# Editing an antibody against a bacterial YCII-related protein

The target is a bacterial YCII-related domain-containing protein, or possibly one domain of it: MVHFMLEITYTVPLEQIEPIVAEHRAFLQTGYDQGLLLMAGPQNPRIGGIVIARAASLAAIQAFFANDPYQSANVAEYRFVEFNPVKHQPWLEEWVTGNVE

The starting binder is an antibody Fv: VH: QVQLVESGGGVVRPGRSLRLSCAASGFTFNDLGSNWVRQAPGKGLEWVAYISYFGDVSYYRDSVKGRFTISRDDSKNTLYLQMNSLRTEDTAVYYCARPPFDLPYLPDYPYFKAVWGLGTTVTVSS VL: DIVMTQSPLSLSVTPGEPASISCRSSQSLLAKNGKSYLDWYLQKPGHSPQLLIYLASNRASGVPDRFSGSGSGTEYTLKISRVEAEDVGVYYCMQRLTVRLTFGQGTKLEIK

Co-folded model of the target and the binder:
Amino acid sequence: MVHFMLEITYTVPLEQIEPIVAEHRAFLQTGYDQGLLLMAGPQNPRIGGIVIARAASLAAIQAFFANDPYQSANVAEYRFVEFNPVKHQPWLEEWVTGNVE
Amino acid sequence: QVQLVESGGGVVRPGRSLRLSCAASGFTFNDLGSNWVRQAPGKGLEWVAYISYFGDVSYYRDSVKGRFTISRDDSKNTLYLQMNSLRTEDTAVYYCARPPFDLPYLPDYPYFKAVWGLGTTVTVSS
Amino acid sequence: DIVMTQSPLSLSVTPGEPASISCRSSQSLLAKNGKSYLDWYLQKPGHSPQLLIYLASNRASGVPDRFSGSGSGTEYTLKISRVEAEDVGVYYCMQRLTVRLTFGQGTKLEIK
């Protein structure tokens, strides 16, 4: 299992992001339901979002996010930062060491 | 089931203030951005204000900017419109509303339906 | 702001006959994702607006198949294949390409 921090950066003004945000958040819910996502939220200041995720590979998580409404609307750029969660709170052990179903 | 219920309308004189409330059930306001839309007697629909899902940005139509403030209280799941310095041209039925959005990745649920409240009437007269 | 212009502003229709309402926008509502961010609403007398068509051509749940939407870019059409008495009200097009929602003026549909 490979862990990622996704940096999503808006490439258009917020007035063009907000009409799509509901669709994007509903898309993210499918990632939570699949066990791919741990948490996500807007950056402060609001220039984009951060997503903490896991998948079998970089290719797998990229394929998932290819369906993101922000991608199809071409309103954001994505940076996938792979990392090793070697230190974490005990109650995250199953997320760190577990598998997606 | 998703519902929006507005309240706080009334009859006031020009220059006075009113606070409208919109209670949501079946969803939470911090999930989605929300709008106030108004309709003057015998007239069409007119957007008034928008607040983002996170509550960090708000947008207003030019004619109400500086007089109206959209806000929400997530602990009460309630949207507000504070209306100051009211004018006769603000007389309208006020709706809280949410447009639909597309869910193509959920084949049994291809969109999330639009939700409009029943409206609350504001009358500004001398 | 994106200006929405409806035509006609009033229709008087014999029951069973077709009706057509057009909506033009001052700029394209077609996004890069291939979707046109144009919805149609019906406001029946004494009621709040109800969604008929979303994203130009998709019928909302529970809307009869006599209602159809078409168009892209700056020109959109709502068609009713056979008008019924329950279709009386005011029809609005609305754009949601940006947060600043704008509506057409409305088209009042009446029965002859």
């Amino acid at each position: 299992m490979v862990h990622f921090m996704l940096e999503i950066t808006y490439t258009v003004p917020l007035e063009q992001i907000e009409p799509i945000v509901a669709e994007h958040r509903a898309f993210l819910q499918t990632g939570y339901d699949q066990g791919l996502l741990l948490m996500a939220g807007p950056q402060n200041p609001r220039i984009g979002g951060i997503v903490i995720a896991r998948a079998a590979s970089l290719a797998a998580i990229q394929a998932f996010f290819a369906n993101d409404p922000y991608q199809s609307a071409n309103v954001a750029e994505y940076r996938f930062v792979e990392f090793n969660p070697v230190k974490h709170q005990p109650w995250l052990e199953e997320w760190v060491t577990g598998n997606v179903e | 089931q998703v519902q929006l219920v507005e309240s706080g309308g009334g009859v006031v004189r020009p220059g006075r203030s009113l606070r409208l409330s919109c209670a949501a059930s079946g969803f939470t306001f911090n999930d989605l951005g929300s709008n106030w839309v108004r309709q003057a007697p015998g007239k069409g629909l007119e957007w008034v204000a928008y607040i983002s899902y996170f509550g960090d940005v708000s947008y207003y139509r030019d004619s109400v900017k500086g007089r109206f403030t959209i806000s929400r209280d997530d602990s009460k799941n309630t949207l507000y419109l504070q209306m100051n310095s009211l004018r006769t041209e603000d007389t309208a039925v006020y709706y809280c509303a949410r447009p639909p959005f597309d869910l193509p990745y959920l084949p049994d649920y291809p969109y999330f339906k639009a939700v409009w409240g029943l409206g609350t009437t504001v009358t500004v007269s001398s | 702001d994106i200006v929405m212009t409806q035509s006609p502003l009033s229709l008087s229709v014999t029951p069973g006959e077709p009706a057509s309402i057009s909506c033009r926008s001052s700029q394209s509502l077609l996004a890069k994702n291939g979707k046109s961010y144009l919805d149609w609403y019906l406001q029946k007398p004494g009621h709040s607006p109800q969604l008929l068509i979303y994203l130009a051509s998709n019928r909302a749940s529970g809307v009869p198949d006599r209602f159809s939407g078409s168009g892209s870019g700056t020109e959109y059409t709502l068609k009713i294949s056979r008008v019924e008495a329950e279709d009386v009200g005011v029809y609005y097009c609305m754009q949601r390409l940006t947060v600043r929602l704008t509506f057409g003026q409305g088209t009042k549909l009446e029965i002859k």

Numbering runs sequentially along each chain rather than following an antibody scheme. Every structure here is a model, and every verdict on binding is a prediction from a computed interface score, not a measurement.

The site is mostly helical. The target's stretch from L14 to T30 presents acidic E15, E18 and E23, basic R25, and nonpolar residues such as P19, V21, A22 and A26. Target P42, R46, S72 and A73 extend this surface.

In the starting model, heavy-chain CDR-H1 meets target R25, CDR-H2 covers the area around E18 and R46, and CDR-H3 lies along A22 to T30. Light-chain CDR-L3 holds target E15, while CDR-L1 reaches S72 and A73. Each trial edits the best design so far and is compared with it.

## Trial 1: Heavy-chain 50, 101 and 102, light-chain 99

The heavy chain takes Y to I at position 50, F to Y at position 101 and D to E at position 102, and the light chain takes V to I at position 99. The calculation strongly disfavors this set.

Beforehand, heavy-chain Y50 hydrogen-bonds to target E18, heavy-chain F101 and D102 engage target E23, and light-chain V99 rests against target E15, E18 and P19. The variant cannot be placed reliably on the target, so its new contacts are unknown and no single edit can be blamed.

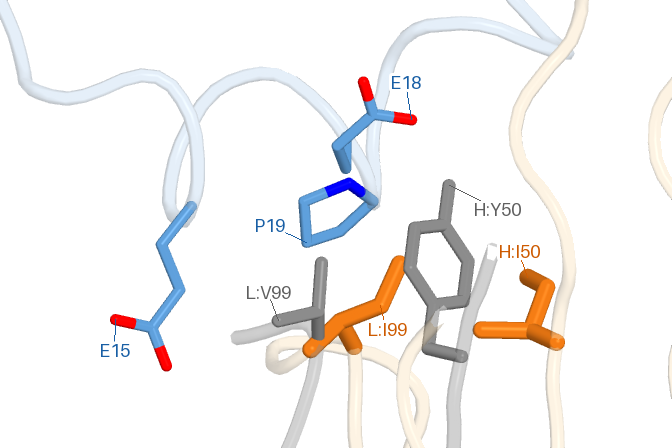
Light-chain V to I at position 99 and heavy-chain Y to I at position 50, with old side chains gray, new ones orange, and target E15, E18 and P19 blue. Dashes in these pictures mark polar contacts in a single prediction; only those that persist from model to model count as bonds in the text.

## Trial 2: Light-chain 97

Light-chain L to F at position 97 is predicted to be harmless, but brings no gain and is not kept.

The leucine grazes target P19. The larger ring also reaches target E15 and Q16, though only faintly, which may be why so little changes. Elsewhere, heavy-chain L106 gains contact with target T30.

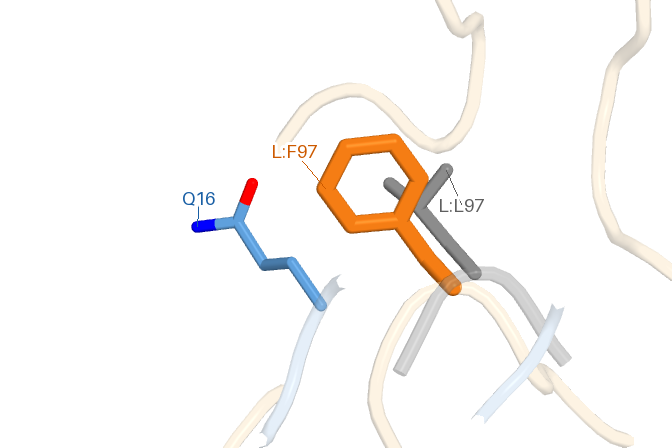
Light-chain L to F at position 97, beside target Q16.

## Trial 3: Heavy-chain 102

With heavy-chain D to T at position 102, the design underperforms badly in silico.

The aspartate is linked to target E23 by a backbone hydrogen bond, whereas the threonine variant has no dependable binding geometry. Threonine removes a charge and branches close to the backbone, so it may disturb the shape of CDR-H3.

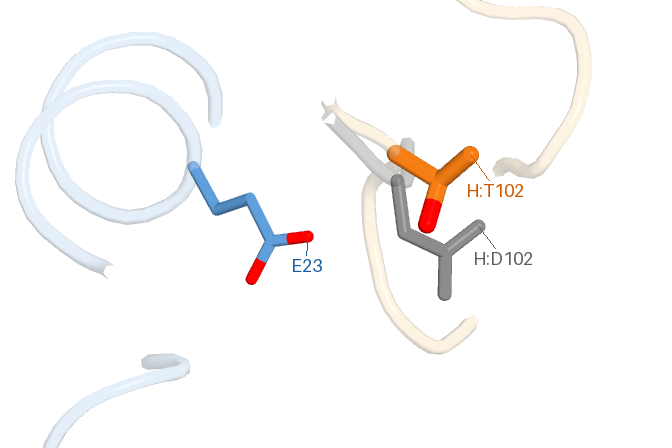
Heavy-chain D to T at position 102, with target E23.

## Trial 4: Heavy-chain 31 and 50, light-chain 97

Heavy-chain D to Q at position 31 and Y to K at position 50 join light-chain L to V at position 97. Together they are predicted to destabilize the complex severely.

Heavy-chain D31 forms a salt bridge with target R25, which neutral glutamine cannot reproduce. Lysine might seem a good partner for target E18, but it replaces a tyrosine that supplies both a hydrogen bond and a broad contact surface. Either loss could matter, though the new model is too uncertain to say.

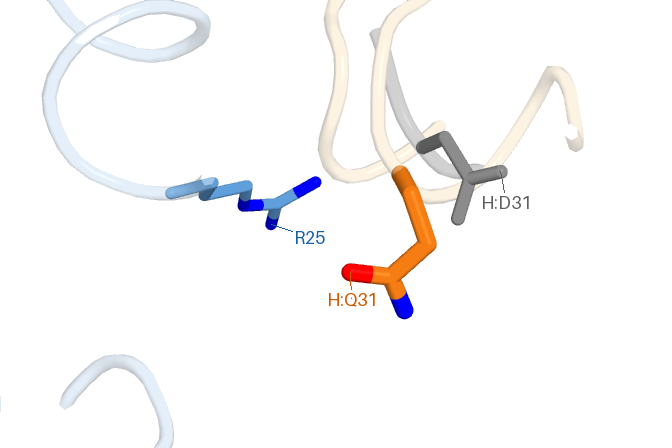
Heavy-chain D to Q at position 31, with target R25.

## Trial 5: Heavy-chain 103

Heavy-chain L to S at position 103 is predicted to be helpful and is carried forward.

The leucine sits against target A26, which the serine only brushes. Less contact does not explain the gain, although a small polar residue may suit this part of the loop better.

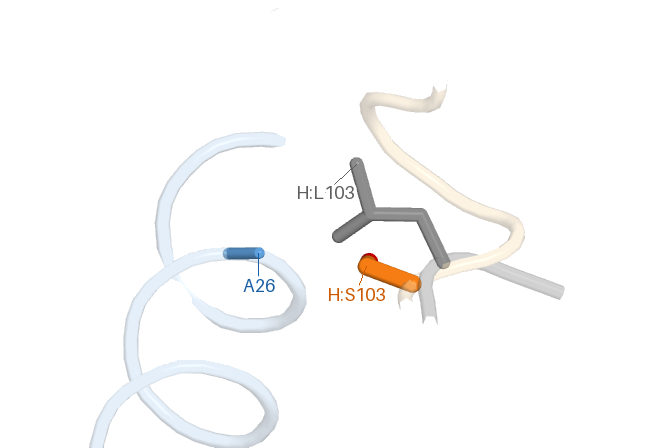
Heavy-chain L to S at position 103, next to target A26.

## Trial 6: Heavy-chain 59 and 103, light-chain 96

This trial combines heavy-chain Y to P at position 59 and S to E at position 103 with light-chain R to G at position 96. The result is far inferior by the score.

Before the edits, heavy-chain Y59 leans on target E15, while the other two residues make only glancing contacts. No trustworthy arrangement emerges afterward. Proline could distort the backbone, glycine could loosen CDR-L3, and glutamate could be repelled by target E23.

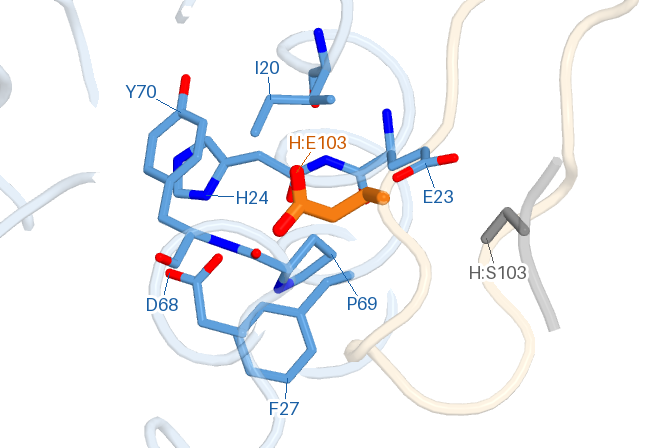
Heavy-chain S to E at position 103, laid onto the earlier design's pose, among target residues including E23, H24, F27 and P69.

## Trial 7: Heavy-chain 102

Heavy-chain D to V at position 102 is predicted to be very harmful.

In these models, aspartate and valine alike only skim target E23. Elsewhere, light-chain Y37 loses target I20, while heavy-chain D31 gains a salt bridge to target R25 and heavy-chain F112 meets target A26. These shifts hardly explain so large a drop. Like threonine, valine is uncharged and branched near the backbone, again suggesting that the loop depends on aspartate's shape or charge.

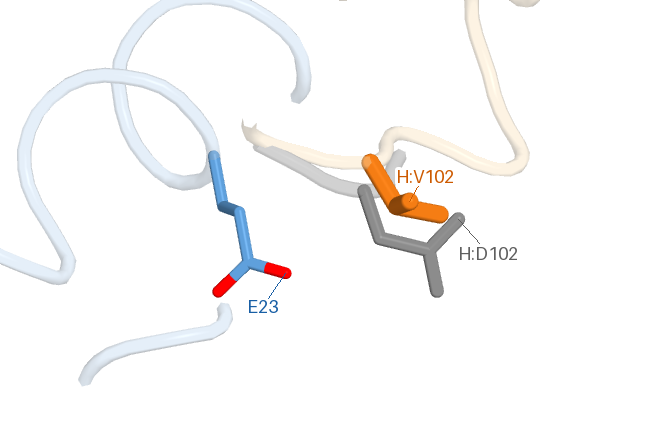
Heavy-chain D to V at position 102, with target E23.

## Trial 8: Light-chain 33 and 97

The light chain receives N to I at position 33 and L to N at position 97, a pair that the calculation disfavors.

Isoleucine keeps the contacts with target S72 and A73 and adds E23 and P69, while light-chain position 97 stays peripheral. However, target E15 loses its backbone hydrogen bond to light-chain V99 and its salt bridge to light-chain R100. The extra nonpolar contact probably cannot repay those polar losses.

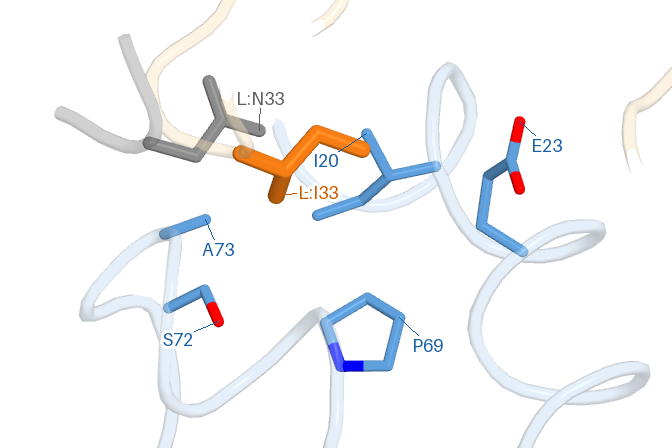
Light-chain N to I at position 33, with target I20, E23, P69, S72 and A73.

## Trial 9: Heavy-chain 52 and 53

Heavy-chain S to K at position 52 and Y to D at position 53 are predicted to destabilize the complex greatly.

The serine lies just within reach of target E18 and R46, and the tyrosine covers target V21 and R25. The variant's placement is unresolved. A long lysine may crowd the site or repel target R46, and aspartate would be a poor neighbor for nonpolar V21 or acidic E18.

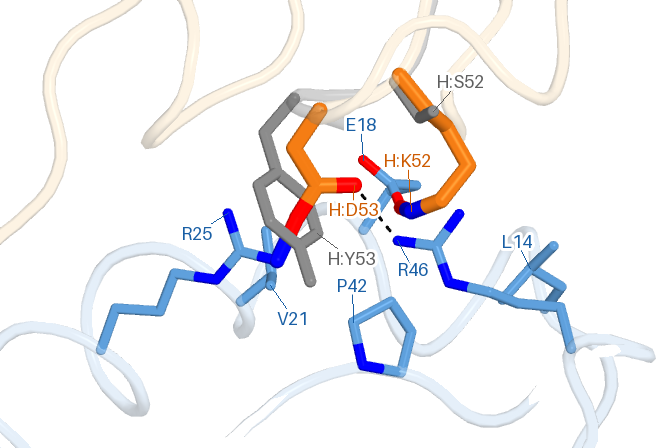
Heavy-chain S to K at position 52 and Y to D at position 53, with target residues including E18, V21, R25 and R46.

## Trial 10: Heavy-chain 101, light-chain 97

Pairing heavy-chain F to E at position 101 with light-chain L to F at position 97 gives a design that underperforms by a wide margin in silico.

Heavy-chain F101 lies over target A22 and E23. Glutamate still reaches A22 but puts a negative charge beside E23. Since the light-chain edit is neutral alone in trial 2, this repulsion is the likelier cause.

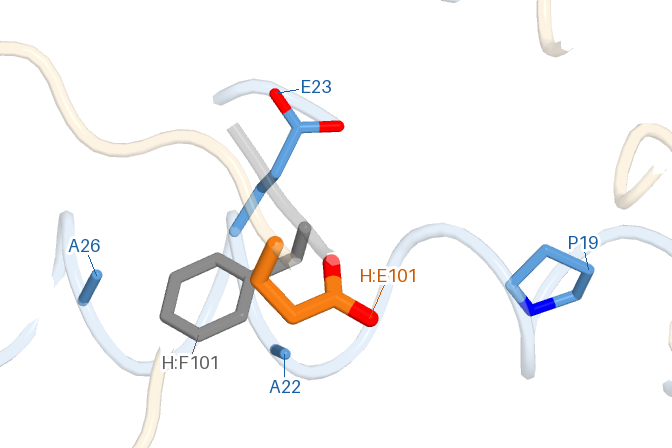
Heavy-chain F to E at position 101, with target P19, A22, E23 and A26.

## Trial 11: Heavy-chain 53 and 112

The heavy chain takes Y to A at position 53 and F to K at position 112. The calculation favors the pair, and both edits stay.

Alanine gives up most of the tyrosine's contact with target V21 and R25, but neighboring heavy-chain F54 now settles against target V21, R25 and R46. Removing one ring may make room for the next. Heavy-chain position 112 has no persistent target contact before or after, though it could contribute indirectly.

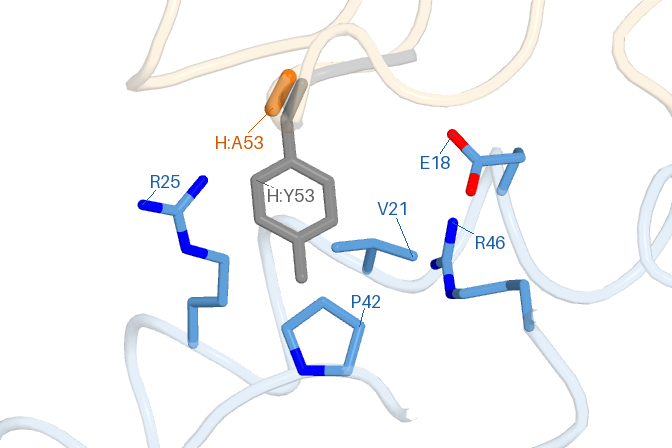
Heavy-chain Y to A at position 53, with target E18, V21, R25, P42 and R46.

## Trial 12: Light-chain 96

Light-chain R to T at position 96 leaves the design far inferior by the score.

The arginine scarcely reaches target P19, and the variant yields no reliable complex, so direct contacts offer no explanation. The arginine may instead support the surrounding loops or help balance the charge of this acidic site.

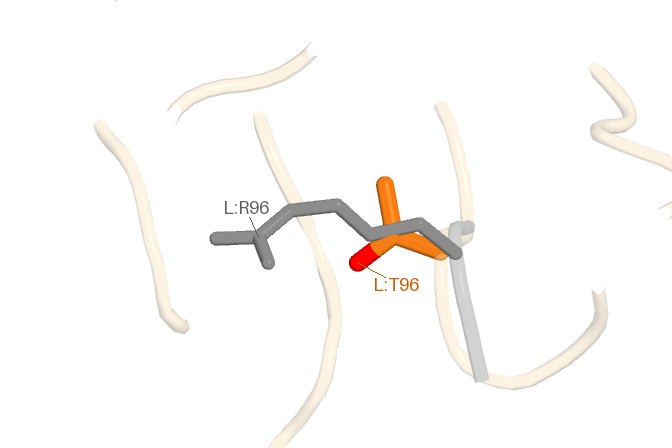
Light-chain R to T at position 96, laid onto the earlier design's pose, with no target residue near enough to draw.

## Trial 13: Heavy-chain 54, light-chain 31 and 97

Heavy-chain F to Y at position 54 comes with light-chain A to R at position 31 and L to F at position 97. The variant outperforms the best design so far in silico and replaces it.

The tyrosine preserves the ring's contacts with target V21, R25, P42 and R46. Light-chain R31 hydrogen-bonds to the backbone of target Q16, where alanine makes no lasting contact, and light-chain F97 now rests against Q16 too. The two may cooperate, but the trial cannot divide the credit.

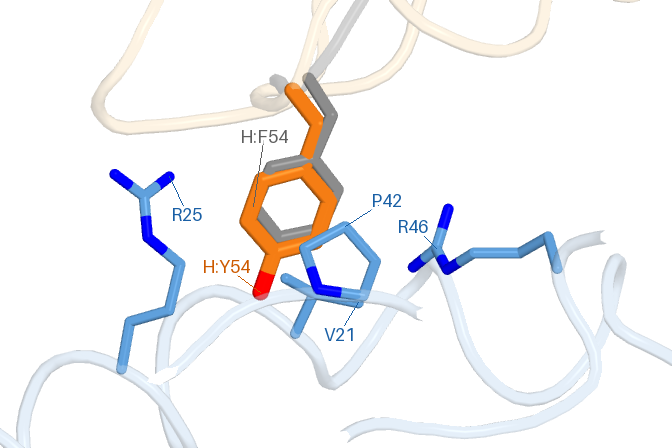
Heavy-chain F to Y at position 54, with target V21, R25, P42 and R46.

## Trial 14: Heavy-chain 30, 52 and 101, light-chain 33

The edits are heavy-chain N to S at position 30, S to G at position 52 and F to V at position 101, plus light-chain N to D at position 33. They are predicted to stabilize the complex, and all are kept.

Each position retains its contacts: heavy-chain V101 still covers target A22 and E23, and light-chain D33 keeps the backbone hydrogen bond to target S72. Nearby, heavy-chain V57 gains target E18, heavy-chain D102 recovers its backbone bond to target E23, and light-chain R31 reaches target A73. Losses include the salt bridge from light-chain K35 to target E23. Smaller side chains may let the loops seat better, but no edit is isolated.

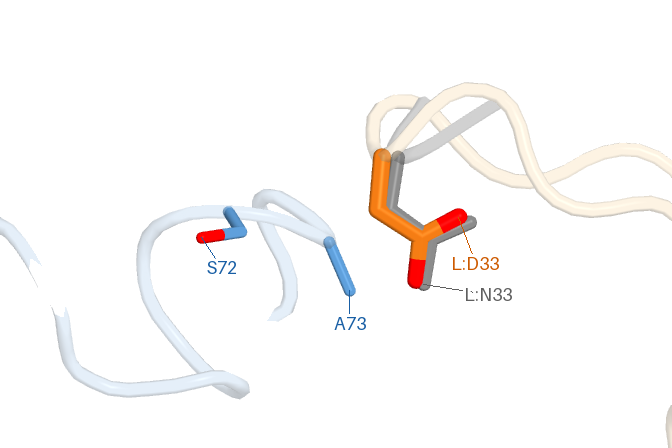
Light-chain N to D at position 33, with target S72 and A73.

## Trial 15: Heavy-chain 57, light-chain 33

Heavy-chain V to Q at position 57 and light-chain D to S at position 33 are together predicted to be harmful.

Glutamine keeps valine's contacts with target L14 and E18, though a polar amide may suit L14 less well. Serine holds the backbone bond to target S72 but lets go of A73. Light-chain K32 also loses target A73, and heavy-chain D102 loses its bond to target E23, so the cost may be spread across the interface.

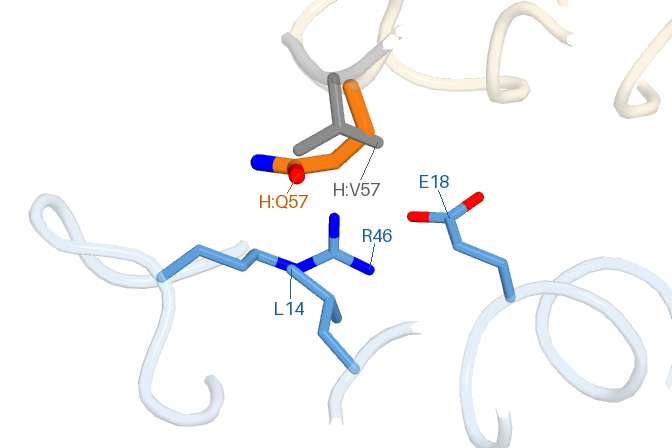
Heavy-chain V to Q at position 57, with target L14, E18 and R46.

## Trial 16: Heavy-chain 50 and 59, light-chain 97

Heavy-chain Y to Q at position 50 and Y to L at position 59 accompany light-chain F to M at position 97. The combination is heavily disfavored by the calculation.

Heavy-chain Q50 loses the tyrosine's hold on target E18, including the hydrogen bond. Heavy-chain L59 only grazes target E15, and light-chain M97 trades target Q16 for a faint touch on P19. The replacements apparently cannot cover this end of the helix as the aromatic rings do.

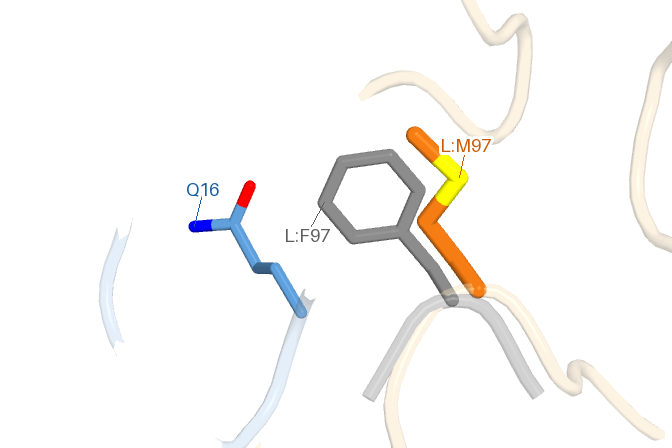
Light-chain F to M at position 97, beside target Q16.

## Trial 17: Heavy-chain 59, light-chain 32

With heavy-chain Y to P at position 59 and light-chain K to T at position 32, the design underperforms sharply in silico.

Local contacts reveal little. Proline still meets target E15, and threonine exchanges lysine's contact with target A73 and N74 for hydrogen bonding to the backbone of S72 and A73. Farther off, hydrogen bonds from heavy-chain S30 to target R25 and from light-chain R31 to target Q16 disappear. This proline also features in trial 6, making backbone strain a suspect, though it is never tested alone.

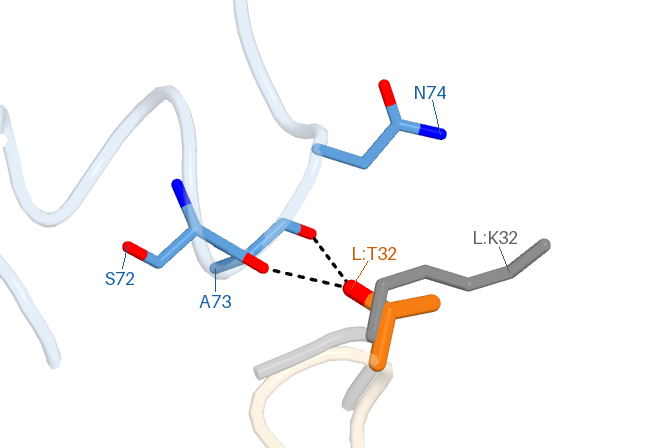
Light-chain K to T at position 32, with target S72, A73 and N74.

## The resulting design

The overall best is the design from trial 14: VH: QVQLVESGGGVVRPGRSLRLSCAASGFTFSDLGSNWVRQAPGKGLEWVAYIGAYGDVSYYRDSVKGRFTISRDDSKNTLYLQMNSLRTEDTAVYYCARPPVDSPYLPDYPYKKAVWGLGTTVTVSS VL: DIVMTQSPLSLSVTPGEPASISCRSSQSLLRKDGKSYLDWYLQKPGHSPQLLIYLASNRASGVPDRFSGSGSGTEYTLKISRVEAEDVGVYYCMQRFTVRLTFGQGTKLEIK

It combines the edits of trials 5, 11, 13 and 14, giving heavy-chain S30, G52, A53, Y54, V101, S103 and K112, and light-chain R31, D33 and F97. It is far superior to the start by the score, and its interface is modeled with confidence.

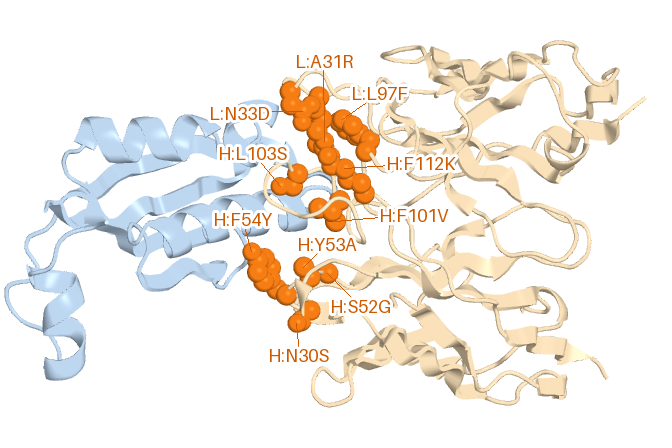
The whole final complex, with the target pale blue, the binder pale orange and side chains that differ from the start as orange spheres.

## What this target wants from a binder

Around target E15, Q16 and E18, the predictions favor aromatic surface backed by polar bonds. Heavy-chain Y50 and Y59 and light-chain F97 supply the rings. Light-chain V99 and R100 hold target E15 through a backbone hydrogen bond and a salt bridge, while light-chain R31 bonds to the backbone of target Q16.

At target V21, R25, P42 and R46, the favored arrangement is an aromatic residue at heavy-chain position 54 with small residues at 52 and 53. Alongside, heavy-chain D56 pairs with target R46 and nonpolar heavy-chain V57 covers target L14. Near target A22, E23 and A26, the models prefer a nonpolar residue at heavy-chain position 101, aspartate at 102 and serine at 103. At target S72 and A73, they accept aspartate or asparagine at light-chain position 33.

The predictions argue against replacing heavy-chain D102 or light-chain R96, modest as their target contacts look. Less certainly, because the evidence comes from combined edits, they also disfavor glutamate at heavy-chain position 101 or 103 near target E23, proline at heavy-chain position 59, and the loss of heavy-chain Y50.